# Mutating a nanobody against ribosomal protein bS6

The target was small ribosomal subunit protein bS6 from Bacillota: MNKYEVMFIAKPLEEAEVDPIVELVSNLLTKNGCTIEKVDRWGKRHLAYPVKKQADGYYVLINFEGEPDVIKEIDRVIKIHDTILKHLIVKIDE

The starting binder was a 123-residue nanobody (VHH): EVQLVESGGGLVKPGGSLRLSCAASGFTISDYSMAWFRQAPGKEREFVSAIRRSGRTYYADSVKGRFTISRDNAKNSLYLQMNSLRAEDTAVYYCAASPLSFLNDENVFAAVWGQGTLVTVSS

The two are predicted to dock like this:
């Protein structure tokens, strides 16, 4: 088990419309045997450059633990959802 | 409530030095990765230097050996010491922060930005 973080930027929707996106990513993690440590919603922010024609995005950070062999599948599944503008998975070295 | 405020920019001759400061409020900088970016007129914003939450630093090749990033957790502030300045260092310098443990040159993952401070290197 390694410690990871994923930041994803969703379309700049209202909180109630972001909830299912957060749940989708959270369920993806737990289905792959990951343990979620923290979900931190940073909210709507102006993007440094437009992504998929959006000028703003909704930023979410999830800290989790998981086996390294599932990270590629998690990355692939997040990438195909069009409500998620960008994401990045980082291994935490402490 | 979450804010970054840059200061210390100005006009300096080639070969000179400046020290940029970035004061953070609304969050504790030691829990975040932080970086400096810069944008010259007519160019894209580019990565300058970063400091991870762990304190490990790294630099763009164009500034290695001349610029030093540092932070003071007690003052909740980030710094950029710029030495041996060149005309090509002329830009607006931006402080950025991310809850990710690491900021790379992909600046969209910086969640907090300052408004920038202008550095002009000219004879």
């Amino acid at each position: 088990m390694n410690k990871y973080e994923v930041m994803f930027i969703a379309k700049p929707l209202e909180e109630a419309e972001v909830d299912p996106i957060v749940e989708l990513v959270s369920n993806l993690l737990t289905k792959n045997g990951c343990t979620i440590e923290k979900v931190d919603r940073w909210g709507k922010r102006h993007l440094a450059y437009p992504v998929k024609k959006q000028a703003d995005g909704y930023y979410v950070l999830i800290n989790f633990e998981g086996e390294p062999d599932v990270i590629k599948e998690i990355d692939r599944v997040i990438k195909i959802h069009d409500t998620i503008l960008k994401h990045l998975i980082v291994k935490i070295d402490e | 409530e979450v804010q970054l405020v840059e200061s210390g920019g100005g006009l300096v001759k080639p070969g000179g030095s400046l020290r940029l400061s970035c004061a953070a409020s609304g969050f504790t900088i030691s829990d975040y990765s932080m970086a400096w970016f810069r944008q010259a007129p007519g160019k894209e914003r580019e990565f300058v230097s970063a400091i991870r939450r762990s304190g490990r630093t790294y630099y763009a090749d164009s500034v290695k050996g001349r610029f030093t990033i540092s932070r003071d957790n007690a003052k909740n502030s980030l710094y950029l010491q710029m030495n041996s300045l060149r005309a090509e260092d002329t830009a607006v310098y931006y402080c950025a922060a991310s809850p990710l443990s690491f900021l790379n040159d992909e600046n969209v993952f910086a969640a907090v930005w300052g408004q920038g401070t202008l550095v002009t290197v000219s004879s």

The site lay across the target's β-strands, where M7, I9, W42, Y59, L61 and L88 formed a largely hydrophobic surface, bordered by the charged E5, R45 and K86 and by a loop carrying L47, A48 and Y49. The binder covered it mostly with CDR3, while Y32 in CDR1 rested on target W42 and R53 in CDR2 formed a salt bridge with target E5. Numbering runs sequentially along each chain and follows no antibody scheme.

Nothing was tested at the bench; all structures and effects on binding were predicted by a model. Each design was built on, and compared with, the best one so far, called the parent sequence here.

## Design 1: P99M

P99M weakened predicted affinity for the target. In the parent sequence, this CDR3 proline sat against target M7, W42 and L61, but with methionine the model could not place the binder reliably. Methionine is hydrophobic too, so proline's compact shape or its restraint on the backbone probably mattered.

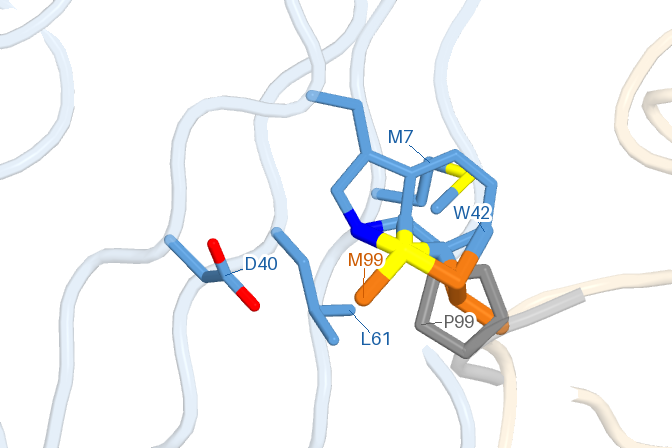
P99M near target M7, D40, W42 and L61, with the old side chain in gray, the new one in orange and target residues in blue. Each close-up shows one of several predicted models, with close polar atoms joined by dashes; some don't hold up in repeat predictions, and the text doesn't count them.

## Design 2: F109A

The F109A variant's modelled binding underperformed the parent sequence. The CDR3 phenylalanine had spanned target M7, I9, K86, H87 and L88, and the alanine variant had no dependable binding mode. A methyl group presumably left most of that patch uncovered.

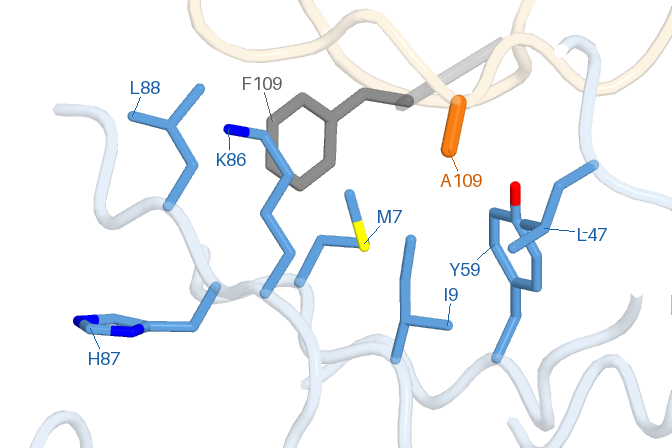
F109A among target M7, I9, K86, H87 and L88.

## Design 3: A111V

A111V, within CDR3, favored predicted binding. Alanine had touched target W42 and made a backbone hydrogen bond to R45. Valine kept both and added packing against target M7, R45 and Y59, so its branched side chain likely filled spare room beside the hydrophobic surface. This design became the parent sequence.

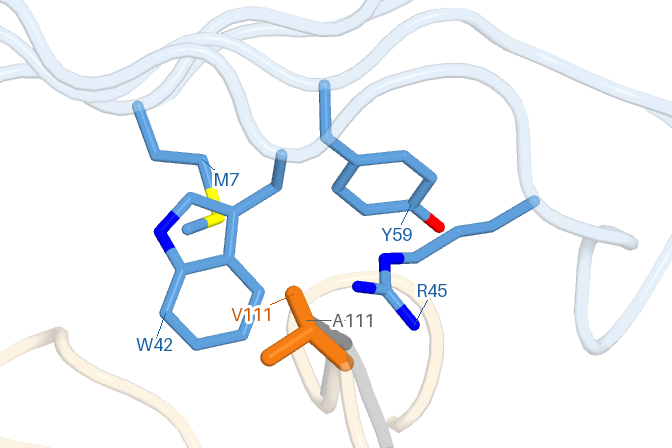
A111V beside target M7, W42, R45 and Y59.

## Design 4: P99S

P99S was expected to lower affinity sharply. Proline's packing on target M7, W42 and L61 gave way to a complex too uncertain to interpret. Serine is small, so excess bulk could not be the whole problem at this position. Losing the rigid, nonpolar ring would fit both this result and P99M.

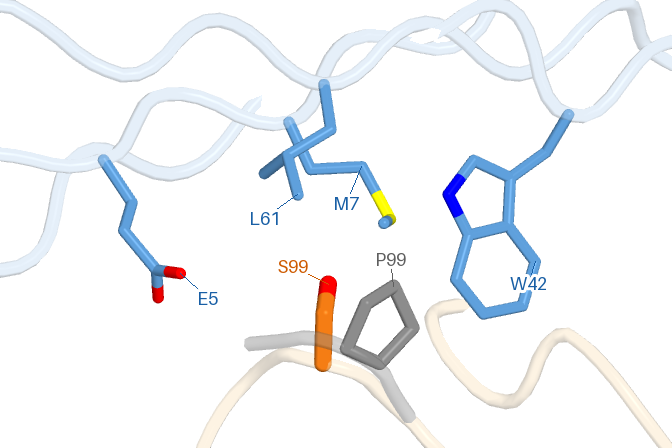
P99S with target E5, M7, W42 and L61.

## Design 5: F109H

Compared with the parent sequence, the binder carrying F109H showed a large loss of computed affinity. No trustworthy pose emerged. Histidine retained an aromatic ring, but a smaller and more polar one, which probably suited target M7, I9 and L88 much less than phenylalanine had.

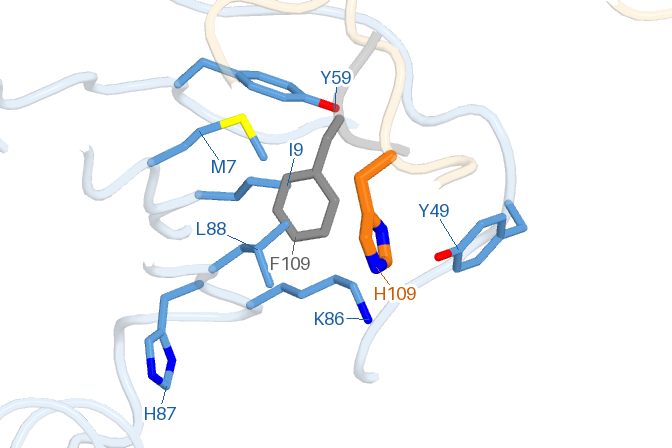
F109H near target M7, I9, K86, H87 and L88.

## Design 6: F109Y

The F109Y variant's affinity was estimated to be close to that of the parent sequence. Tyrosine kept phenylalanine's packing partners and added a hydrogen bond to the backbone of target H87. Elsewhere, binder F102 gained contact with target V90, while binder E106 lost its hydrogen bond to target Y49 and binder V108 came away from target I9. These gains and losses may have cancelled, so it pays to look beyond the mutated residue. F109 was retained.

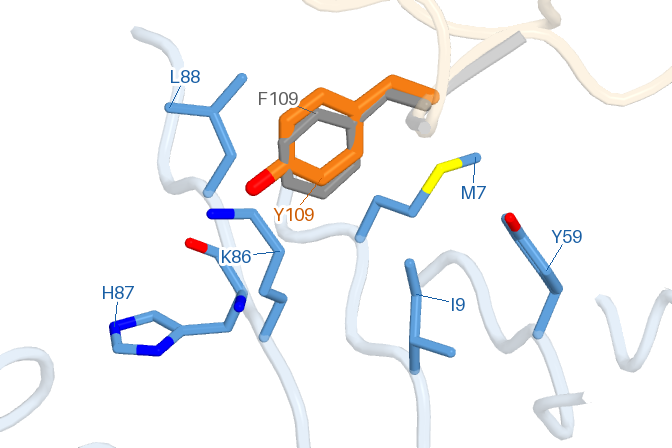
F109Y among target M7, I9, Y59, K86, H87 and L88.

## Design 7: S98L

S98L weakened modelled affinity. This CDR3 serine had only grazed target M7, and the leucine variant could not be positioned with confidence. The contacts offered little explanation, though a larger residue next to binder P99 may have distorted the loop.

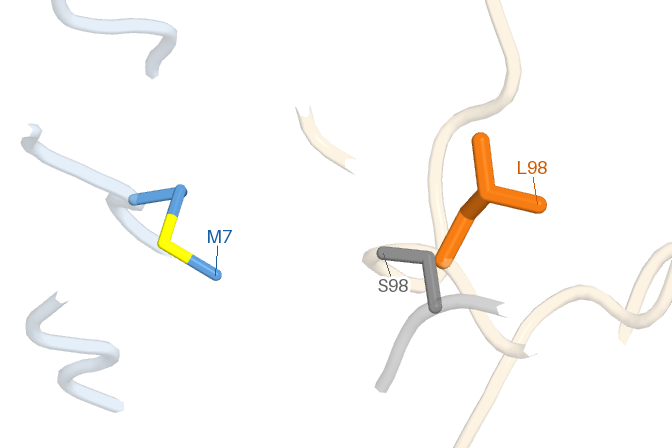
S98L beside target M7.

## Design 8: L100D+V108Y

In predicted binding, L100D+V108Y fell far short of the parent sequence. Within CDR3, L100 had rested on target E5 and M7, while V108 had packed against target I9, L47 and Y49 and made a backbone hydrogen bond to Y59. The variant gave no reliable complex. Aspartate may have been repelled by E5, and tyrosine may have crowded the target loop, but their effects could not be separated.

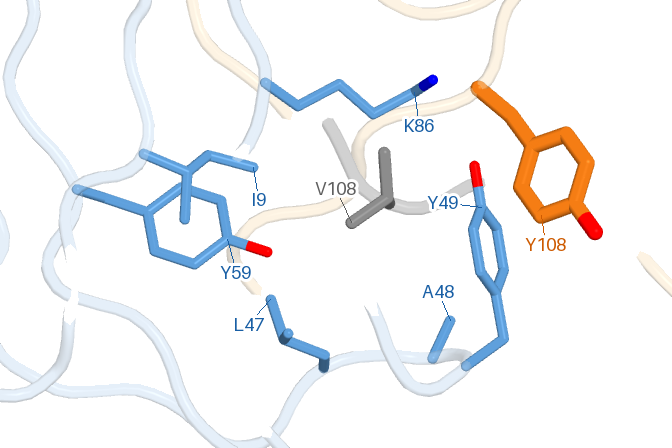
V108Y from the double variant, laid onto the earlier design's pose, with target I9, L47, A48, Y49, Y59 and K86.

## Design 9: S98R

S98R in the binding loop strongly disfavored computed binding. As with leucine, replacing a serine that scarcely reached target M7 left the binder's placement uncertain. A hydrophobic and a charged replacement had now both done worse, which suggested limited space or a role for serine in shaping CDR3.

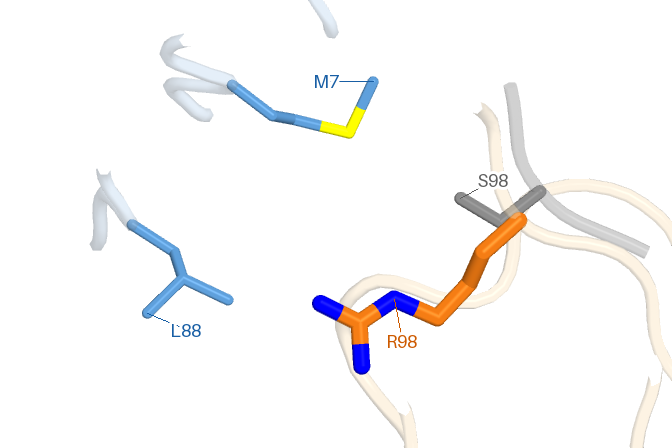
S98R near target M7 and L88.

## Design 10: V108I

V108I was expected to raise affinity. Isoleucine had the same partners as valine, packing on target I9, L47 and Y49 and keeping the backbone hydrogen bond to Y59. No new contact explained the gain, although the extra carbon may have filled this hydrophobic corner more snugly. V108I joined A111V in the parent sequence.

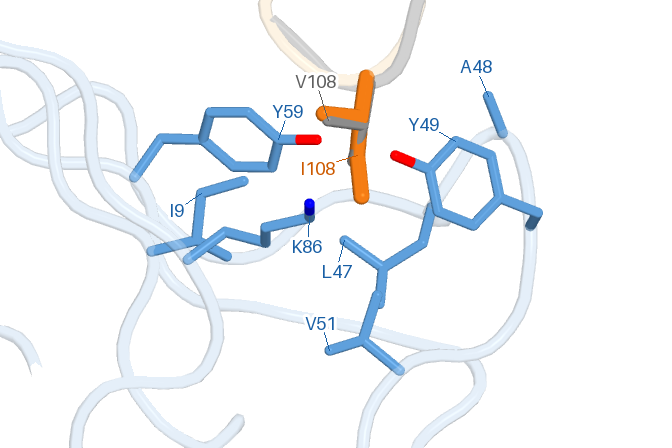
V108I with target I9, L47, Y49, Y59 and K86.

## Design 11: P99E

Relative to the parent sequence, the binder carrying P99E showed a steep loss of predicted affinity. The model settled on no convincing arrangement. Besides removing the ring, glutamate would have brought a charge to target M7, W42 and L61, where shedding its surrounding water was likely costly.

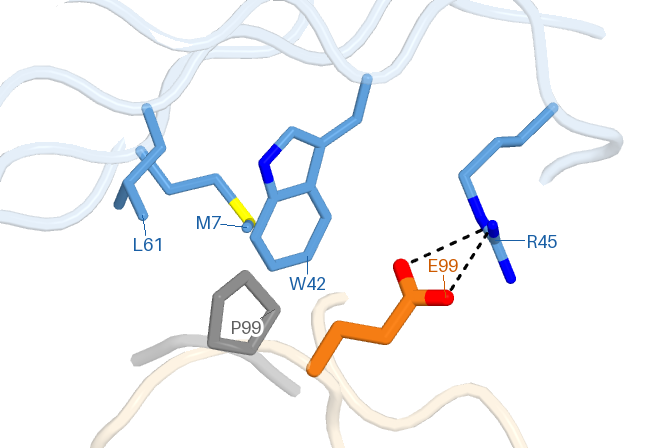
P99E near target M7, W42, R45 and L61.

## Design 12: L100Y

The L100Y variant's affinity was estimated to be far below that of the parent sequence. Leucine had lain against target E5 and M7, whereas the tyrosine complex was too uncertain to yield contacts. A long, rigid ring with a polar tip may have been a poor match for the space.

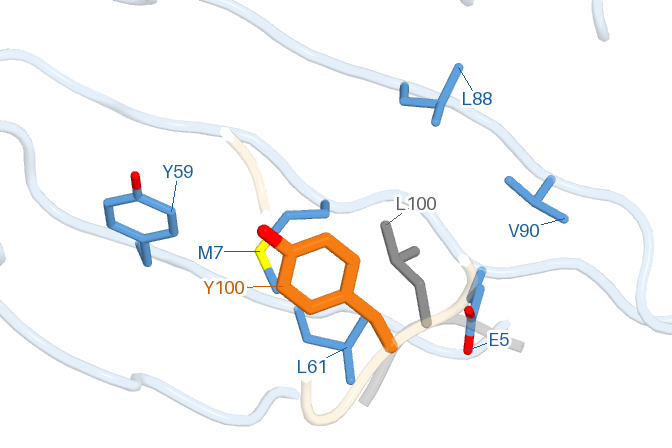
L100Y among target E5, M7, L61, L88 and V90.

## Design 13: F109I

F109I greatly weakened predicted affinity. Isoleucine still reached target M7 and L88 but lost phenylalanine's contacts with I9, K86 and H87. Binder I108 picked up packing on target K86, evidently without making up the difference. Together with the alanine, histidine and tyrosine results, this suggested that position 109 needed the breadth of a six-membered aromatic ring.

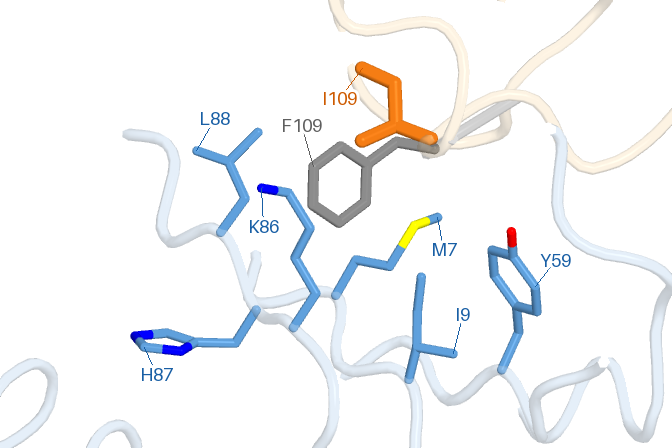
F109I with target M7, I9, Y59, K86, H87 and L88.

## Design 14: L100H+S101N

The L100H+S101N variant's computed binding underperformed the parent sequence. Histidine kept leucine's contacts with target E5 and M7, extended to V6, L61, L88 and V90, and hydrogen-bonded to the L88 backbone. Next door, binder S101 had held target E5 through both backbone and side-chain hydrogen bonds, whereas asparagine merely brushed target V90. Losing those bonds or burying a polar ring may have outweighed the wider packing, but neither mutation was tried alone.

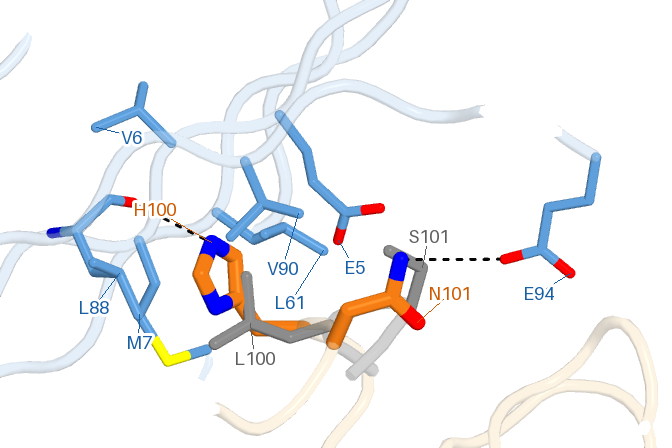
L100H+S101N near target E5, V6, M7, L61, L88 and V90.

## Design 15: L100K

L100K within CDR3 heavily disfavored modelled binding. Lysine stayed against target E5 but formed no salt bridge, and leucine's contact with target M7 was gone. The nearby opposite charge apparently could not compensate for lost hydrophobic packing.

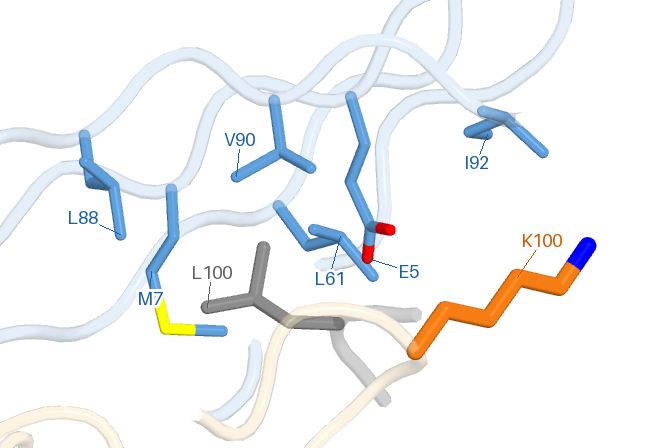
L100K beside target E5, M7, L61, L88, V90 and I92.

## Design 16: Y32F

Y32F in CDR1 was expected to increase affinity. Both rings packed on target W42, so the contacts did not account for the improvement. Removing the hydroxyl may have made the ring easier to bury against tryptophan. Y32F was carried forward with V108I and A111V.

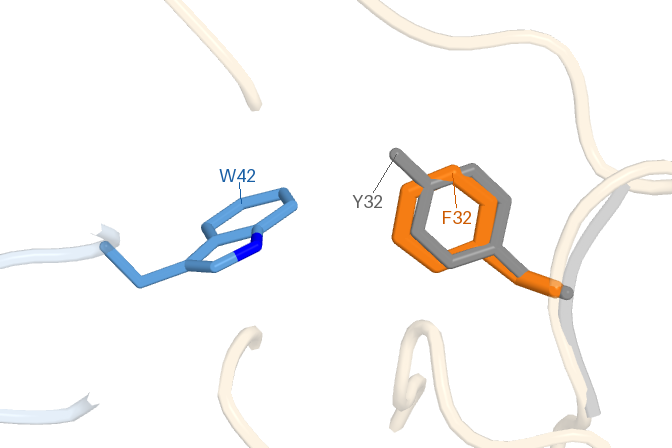
Y32F next to target W42.

## Design 17: E106D+N107A

Compared with the parent sequence, the binder carrying E106D+N107A showed a gain in predicted affinity. In the starting binder, CDR3 residue E106 had made a hydrogen bond to target Y49 and a salt bridge with K86, but in this parent sequence it only skimmed them. The shorter aspartate hydrogen-bonded to Y49 and packed against it. Binder N107 had lightly touched target A48 and Y49, and alanine kept just the faint A48 contact. Binder I108 also gained packing on target K86.

A closer fit to the target loop was a plausible cause, though neither mutation could be credited separately. Both were kept.

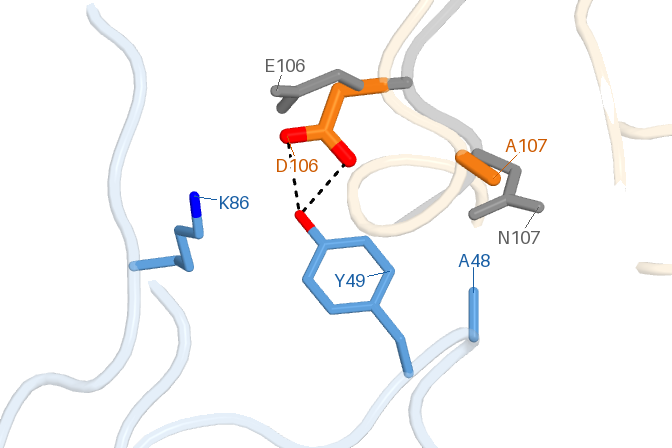
E106D+N107A with target A48, Y49 and K86.

## The final design: Y32F+E106D+N107A+V108I+A111V

Design 17 was the best overall, with a confidently modelled interface and predicted binding far better than that of the starting nanobody.

Its sequence was: EVQLVESGGGLVKPGGSLRLSCAASGFTISDFSMAWFRQAPGKEREFVSAIRRSGRTYYADSVKGRFTISRDNAKNSLYLQMNSLRAEDTAVYYCAASPLSFLNDDAIFAVVWGQGTLVTVSS

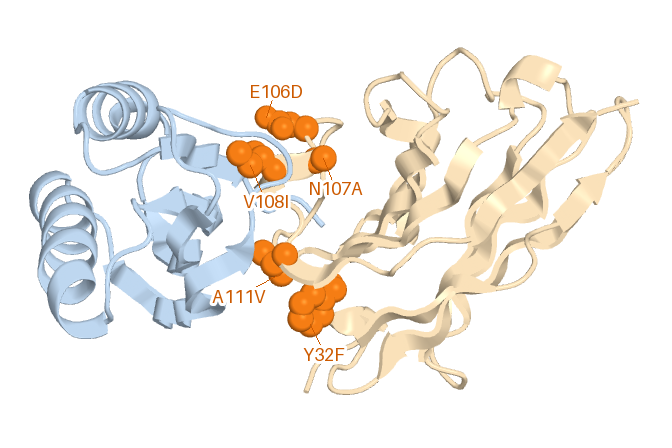
The whole final complex, with the target in pale blue, the binder in pale orange and side chains that differ from the start as orange spheres.

## What this target wants from a binder

The predictions favored a CDR3 that covered the hydrophobic surface around target M7 with closely fitting side chains: proline at binder position 99, leucine at 100 and phenylalanine at 109, where tyrosine did about as well. Around that core, they favored modest increases in nonpolar character, with valine at 111 against target M7, W42, R45 and Y59, isoleucine at 108 against target I9, L47 and Y49, and phenylalanine at 32 against target W42.

The preferred design also met the target's polar groups. Binder R53 and S101 engaged target E5, the backbones of binder I108 and V111 bonded to target Y59 and R45 respectively, and binder D106, introduced together with A107, bonded to target Y49.

The predictions argued against bulky residues at binder position 98, replacing P99, putting lysine or tyrosine at 100, and trading the ring at 109 for a small, aliphatic or histidine side chain. They also disfavored the pairs L100D+V108Y and L100H+S101N. On this surface, predicted binding improved when the core was preserved and its neighbors were adjusted in small steps.